# Binding the helical patch of a bacterial polyketide cyclase family protein

The binder covers a hydrophobic helix on the target, along with neighboring loops that mix methionines with polar and charged side chains. The target is a bacterial protein of the polyketide cyclase / dehydrase and lipid transport family, and the binder is an 87-residue minibinder.

Target sequence: MGKVRVSEVAVYFNSNIKSVWDVVTDNSNYKWRSDIDKIEIIKDGREFIEYSHNGNATKFIITKKKKYSQYEFKMQNKMFKGYWTGNFLETHKGGTKIIFKENIYIKNPIIRVLSYVFMDLKKMQCMYISDLKKELGEI

Starting binder: PPPGESDDDMEELLEMLAMLADFRRRQQQFPPADDDDLEQVDVYQFVGDEDGDDAFDDDDEDFEEIFSGLSPDEKNIVLLFMALARQ

Computed backbone of the complex, before any changes:
Amino acid sequence: MGKVRVSEVAVYFNSNIKSVWDVVTDNSNYKWRSDIDKIEIIKDGREFIEYSHNGNATKFIITKKKKYSQYEFKMQNKMFKGYWTGNFLETHKGGTKIIFKENIYIKNPIIRVLSYVFMDLKKMQCMYISDLKKELGEI
Amino acid sequence: PPPGESDDDMEELLEMLAMLADFRRRQQQFPPADDDDLEQVDVYQFVGDEDGDDAFDDDDEDFEEIFSGLSPDEKNIVLLFMALARQ
Repeated sequence: MGKVRVSEVAVYFNSNIKSVWDVVTDNSNYKWRSDIDKIEIIKDGREFIEYSHNGNATKFIITKKKKYSQYEFKMQNKMFKGYWTGNFLETHKGGTKIIFKENIYIKNPIIRVLSYVFMDLKKMQCMYISDLKKELGEI
Repeated sequence: PPPGESDDDMEELLEMLAMLADFRRRQQQFPPADDDDLEQVDVYQFVGDEDGDDAFDDDDEDFEEIFSGLSPDEKNIVLLFMALARQ
């Protein structure tokens, strides 16, 4: 395994691109997320902190926010740092295709080895997509 | 910040291990993904051209170096997690 773990998901939504974009990027409305307790906005449009249910904080710095098109950020907590990119595309039927990619860097070699067993990146992405589809009323 | 303080190091390790345990617990409780909605899920695992500038080298000695520097209590907790990972 290399130094970085990369996982990418591509998904289609029936919802229009504005609806999908607004849910993903609205850090003030986060209760649709099953994996976090809350989001604290440090600097609107630039910086926020997600708190997990066990209280661990992950800091996010937005590096690109091109409305209805591209959303990108860096993330960092005590275990890993990473980079996330989201691409949003309109479909022929007025729906949305998303392509979300994350790059996870775990610097502690002990934790990195364990992460291959304890952190299923595909499963994490599927959980996020499931939450998002539920919020949009698509499941 | 005090460098290498054992209390800070232990607390940091425990926090990272707690995060791993939380990921596993939640993933094991999550029903199978709605795969009919995820027809084109592509997952790539590759060596990134990352410029991390820390202990993310490809060298296994980083693991042994970090482990050997742990306190006995830290070693015991890490070994417990490795045993759990084998289940």

All structures here are modeled, so read every effect on binding as a prediction, not a measurement. Each mutant is compared with the baseline, the best design so far, and its edits carry forward only if it becomes the new baseline. Edited positions always belong to the binder.

## The binder's long loop and flanking helices

What do F30V and D62S do together? Predicted binding stays about the same. F30 lies against target K123, C126, M127 and S130, with a backbone hydrogen bond to K123, whereas valine keeps only M127. Position 62 just grazes the target either way. The pose shifts and binder D22 gains a hydrogen bond to target S52, which may offset the losses.

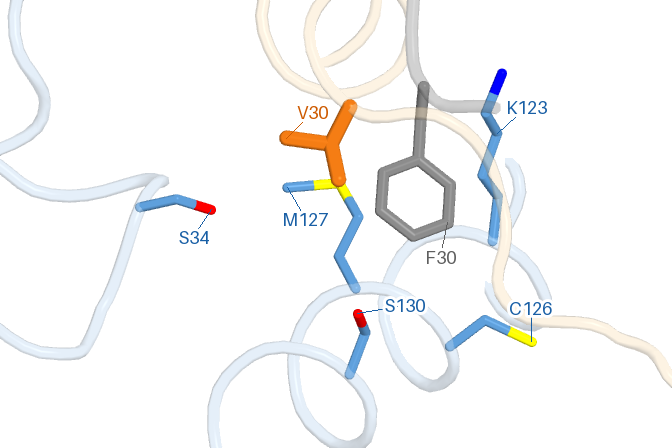
F30V, with the old side chain in gray, the new one in orange, and target K123, C126, M127 and S130 in blue. Here and below, any dashes link polar atoms that lie close in one sampled model; the text goes by what most predictions agree on, which may be fewer bonds.

How does the E50G and F56K mutant fare? Affinity is expected to hold steady. The binder repositions, residue 50 remains marginal, and lysine gives up the packing of F56 against target Y105. That aromatic contact appears dispensable in this mutant.

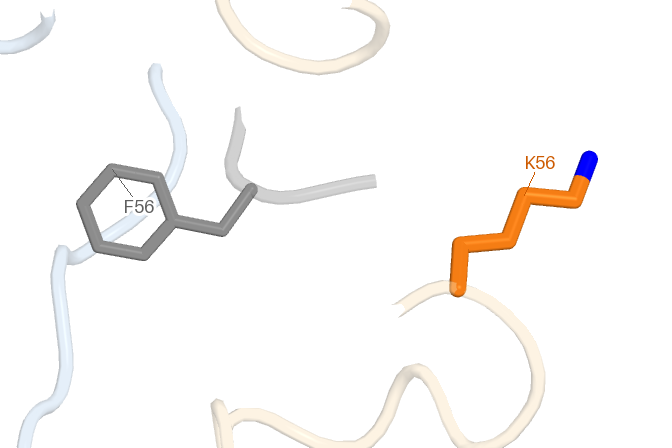
F56K, with the old binder laid onto the new pose and no target residue close enough to draw.

What follows from E12L with F23V? The mutant is level with the baseline by the score. L12 reaches target K78, while the smaller V23 keeps target M119 but loses M79 and M124. Binder F30 also leaves target C126. New helix 3 contacts with target V113, Y116 and V117 may compensate.

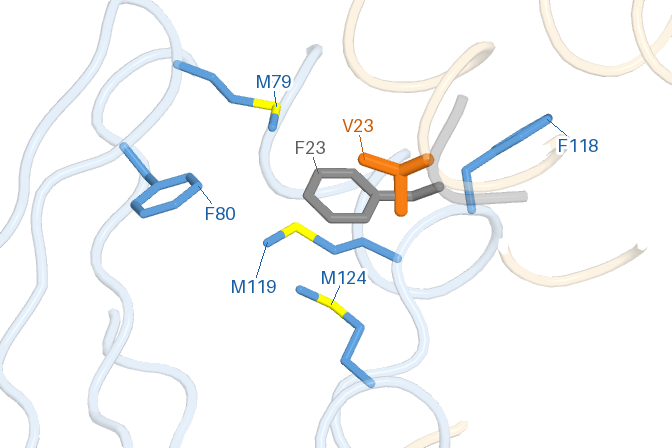
F23V beside target M79, M119 and M124.

How does pairing D42E with F63N affect binding? The pair is predicted to weaken it. E42 gains a backbone hydrogen bond with target A10, but N63 loses the phenylalanine's hold on target P109 and I110. A small polar amide suits those nonpolar residues poorly and is the likelier cause, though neither edit is tested alone.

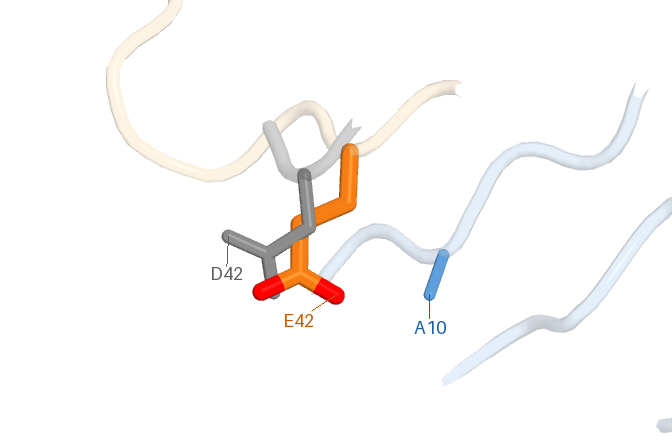
D42E near target A10, with the old binder laid onto the new pose.

What about L13Y with D42N? This mutant is predicted to bind more weakly. Tyrosine meets target I111 as leucine does, and position 42 moves from brushing target E8 and V9 to brushing A10 and Y12. The pose shifts, but these contacts do not explain the decline.

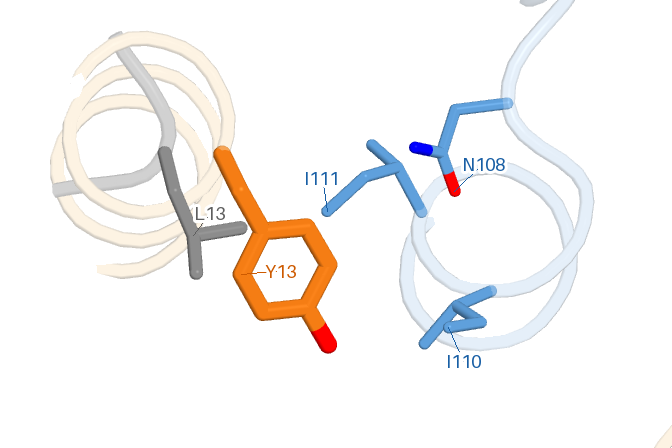
L13Y beside target N108, I110 and I111.

What does F46L do alone? It leaves expected affinity essentially unchanged. In a shifted pose, leucine trades target V6 for E8, V9 and A10, forming a backbone hydrogen bond with E8. Binder V41 also reaches target S130 and K133, and binder V43 reaches target I129. Wider loop contact need not mean a better design.

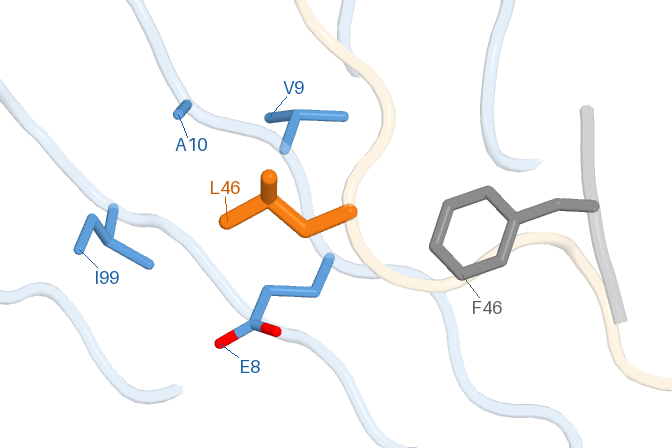
F46L near target E8, V9 and A10, with the old binder overlaid on the new pose.

## The face of binder helix 1

What happens with L20Y? It is expected to reduce affinity sharply. L20 nestles among target M79, I111, L114, S115, F118 and M119, and with tyrosine the binder cannot be placed reliably. This mostly nonpolar pocket probably has no room for a larger ring carrying a hydroxyl.

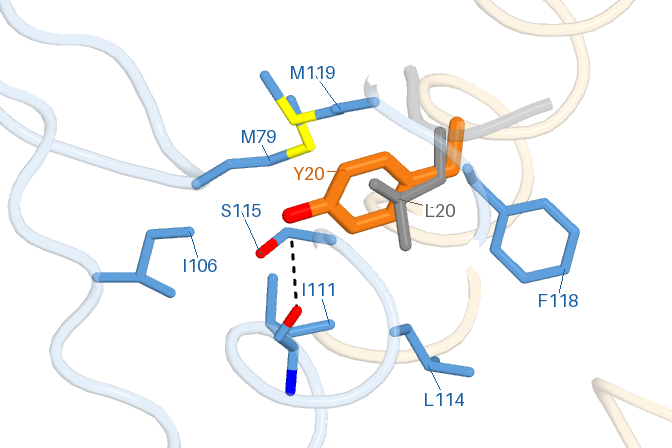
L20Y among target M79, I111, L114, S115, F118 and M119.

How does Q27N compare? It is inferior by the score. Q27 rests against target M119, D120 and K123 and hydrogen-bonds to the D120 backbone. Asparagine contacts only K123, through packing and a backbone hydrogen bond. The amide is the same but sits one carbon closer to the helix, so lost reach is a plausible cause.

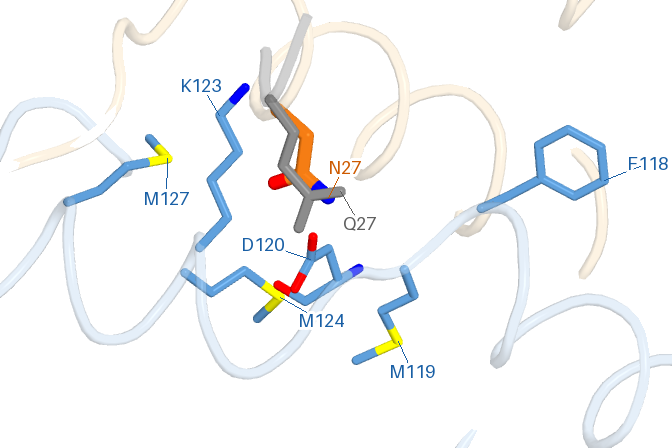
Q27N beside target M119, D120 and K123.

## Along the binder's long loop

What is the effect of A55M? The edit is predicted to strengthen binding, and this mutant becomes the baseline. Neither alanine nor methionine makes lasting contact with the target, so the contacts leave the gain unexplained.

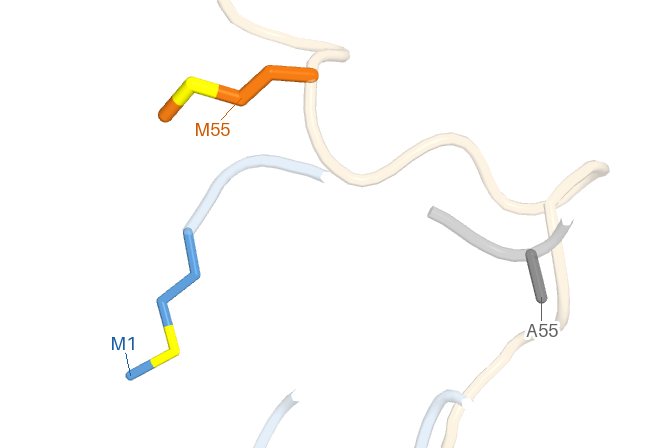
A55M near target M1, with the old binder laid onto the new pose.

Where do V41W and M55V lead? Predicted affinity hardly moves, so the baseline keeps V41 and M55. Tryptophan retains the valine's contact with target V11 and spreads onto C126, I129, S130 and K133. Position 55 still has no settled partner. The edits could each be neutral, or they could cancel.

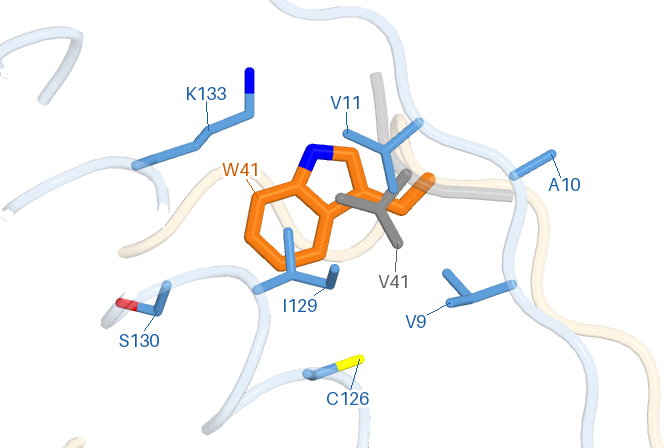
V41W among target V11, C126, I129, S130 and K133.

And D42G? The mutant is predicted to bind about as tightly as the baseline. There, D42 shares a backbone hydrogen bond with target A10. Glycine merely skims target E8, and binder V41 loses target V11, suggesting that these loop contacts contribute little.

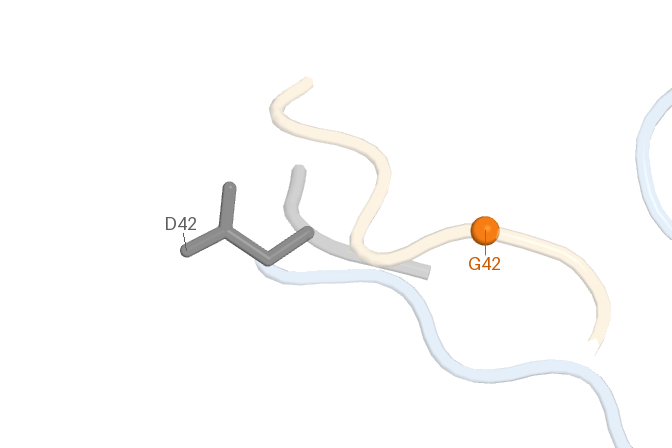
D42G, with the old binder overlaid on the new pose and no target residue near enough to show.

## Around the target's hydrophobic patch and nearby strand

What comes of R26Q with F81L? Together they are expected to reduce affinity. Q26 keeps the arginine's contact with target D35, adds a hydrogen bond to its backbone and reaches target M127. In helix 4, L81 retains target L114 but loses F118. The missing contact between aromatic rings may be the cost, although the two edits cannot be separated.

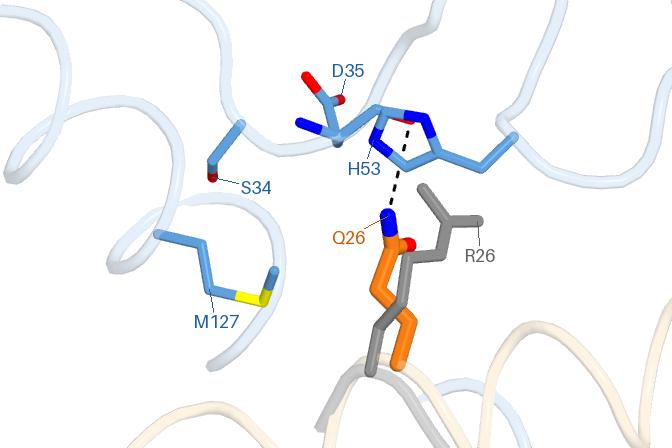
R26Q beside target D35 and M127.

How does Y44M turn out? By the score, it roughly ties the baseline. The backbone hydrogen bond between loop residue Y44 and target E8 gives way to a glancing contact with target S7, and binder V41 leaves target V11. Pairing with this stretch of the target again seems to matter little.

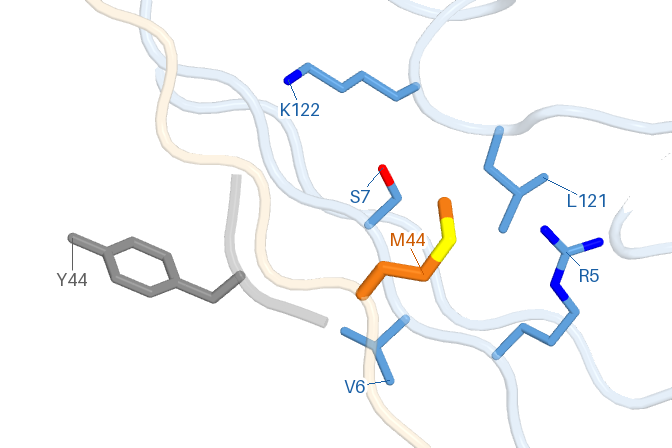
Y44M near target R5, V6 and S7, with the old binder laid onto the new pose.

What does M19L change? Binding is predicted to weaken. In helix 1, M19 lies against target N56, N77 and M79, while leucine exchanges N77 for K78. The flexible, unbranched methionine may follow this partly polar surface better than a branched side chain can.

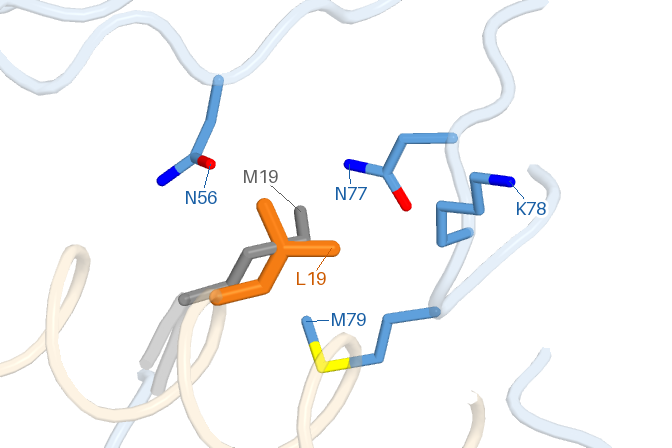
M19L beside target N56, N77, K78 and M79.

## The flanks of the target helix

What results from L13I with I66E? The mutant is predicted to bind far more tightly and becomes the baseline. Position 13 stays peripheral, with leucine grazing target I111 and isoleucine grazing N108 as well. In helix 3, position 66 leaves target P109 and I110. The glutamate forms a salt bridge with target R112, lies against R112 and Y116, and hydrogen-bonds to the backbone of target K3.

As the pose shifts, binder D59 gains a salt bridge with target R5 and contact with Y116, and binder D62 meets target K3. Binder F63 and F67 release target I110, and binder F46 leaves target V6. Matching an acidic helix to a basic patch plausibly explains the gain, but no mutant isolates I66E from L13I.

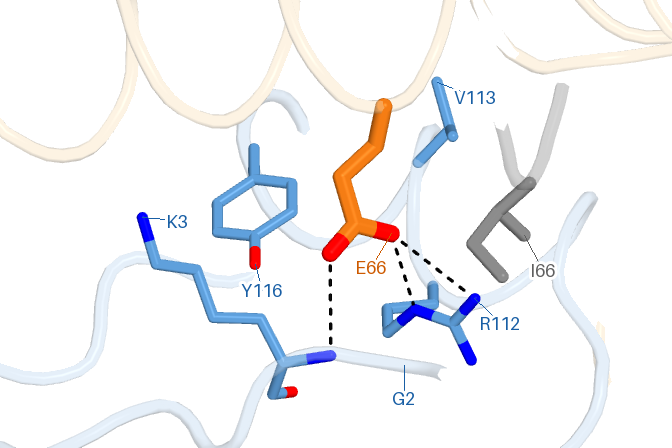
I66E near target K3, R112 and Y116, with the old binder overlaid on the new pose.

What does E74Y do in helix 4? It is predicted to weaken binding. E74 rests on target I110, whereas tyrosine finds no stable partner. The binder moves, separating its D59 from target R5 and Y116, and its D62 from target K3. Binder D62, F63 and E66 now meet target P109, I110 and N108, respectively. The penalty may come from drawing helix 3 away from the basic patch.

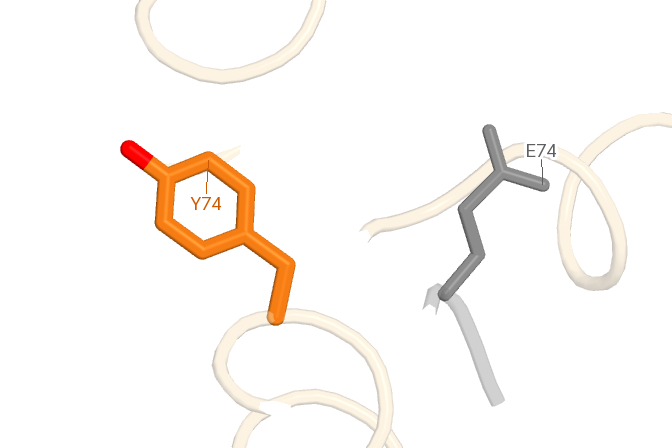
E74Y, with the old binder laid onto the new pose and no target residue within drawing range.

## The whole interface

The best design carries L13I, A55M and I66E, and is predicted to bind far more tightly than the starting binder.

Final binder: PPPGESDDDMEEILEMLAMLADFRRRQQQFPPADDDDLEQVDVYQFVGDEDGDDMFDDDDEDFEEEFSGLSPDEKNIVLLFMALARQ

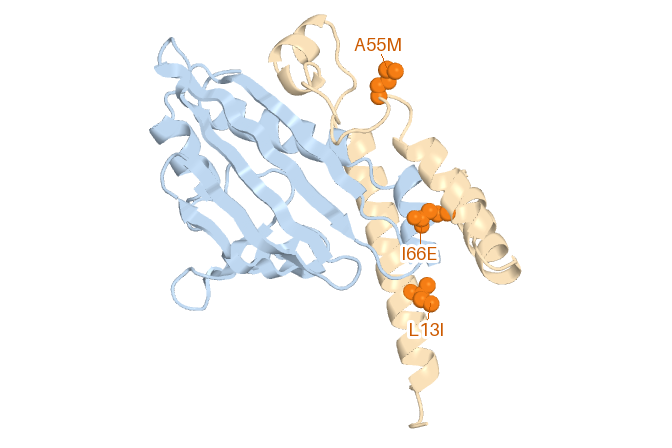
The final complex, with the target in pale blue, the binder in pale orange, and side chains that differ from the start as orange spheres.

The predictions favor a closely fitted nonpolar center. Binder L20 sits among target M79, I111, L114 and F118, supported by binder M16 and F23, while binder V78, F81 and M82 cover the target helix around L114. At the rim, the models prefer a flexible methionine at binder position 19 and a glutamine at 27, long enough to reach the backbone of target D120.

Beside that center, they favor acidic binder residues at 59, 62 and 66, paired with target R5, K3 and R112, an arrangement that appears when I66E and L13I arrive together. Methionine is also preferred to alanine at binder position 55, for no evident structural reason.

The predictions argue against tyrosine at binder position 74 and especially at 20, against leucine at 19, and against shortening Q27. Paired edits suggest, less firmly, keeping binder F63 and F81 and avoiding tyrosine at 13. Extra contacts from the binder's long loop bring no clear predicted benefit in these mutants.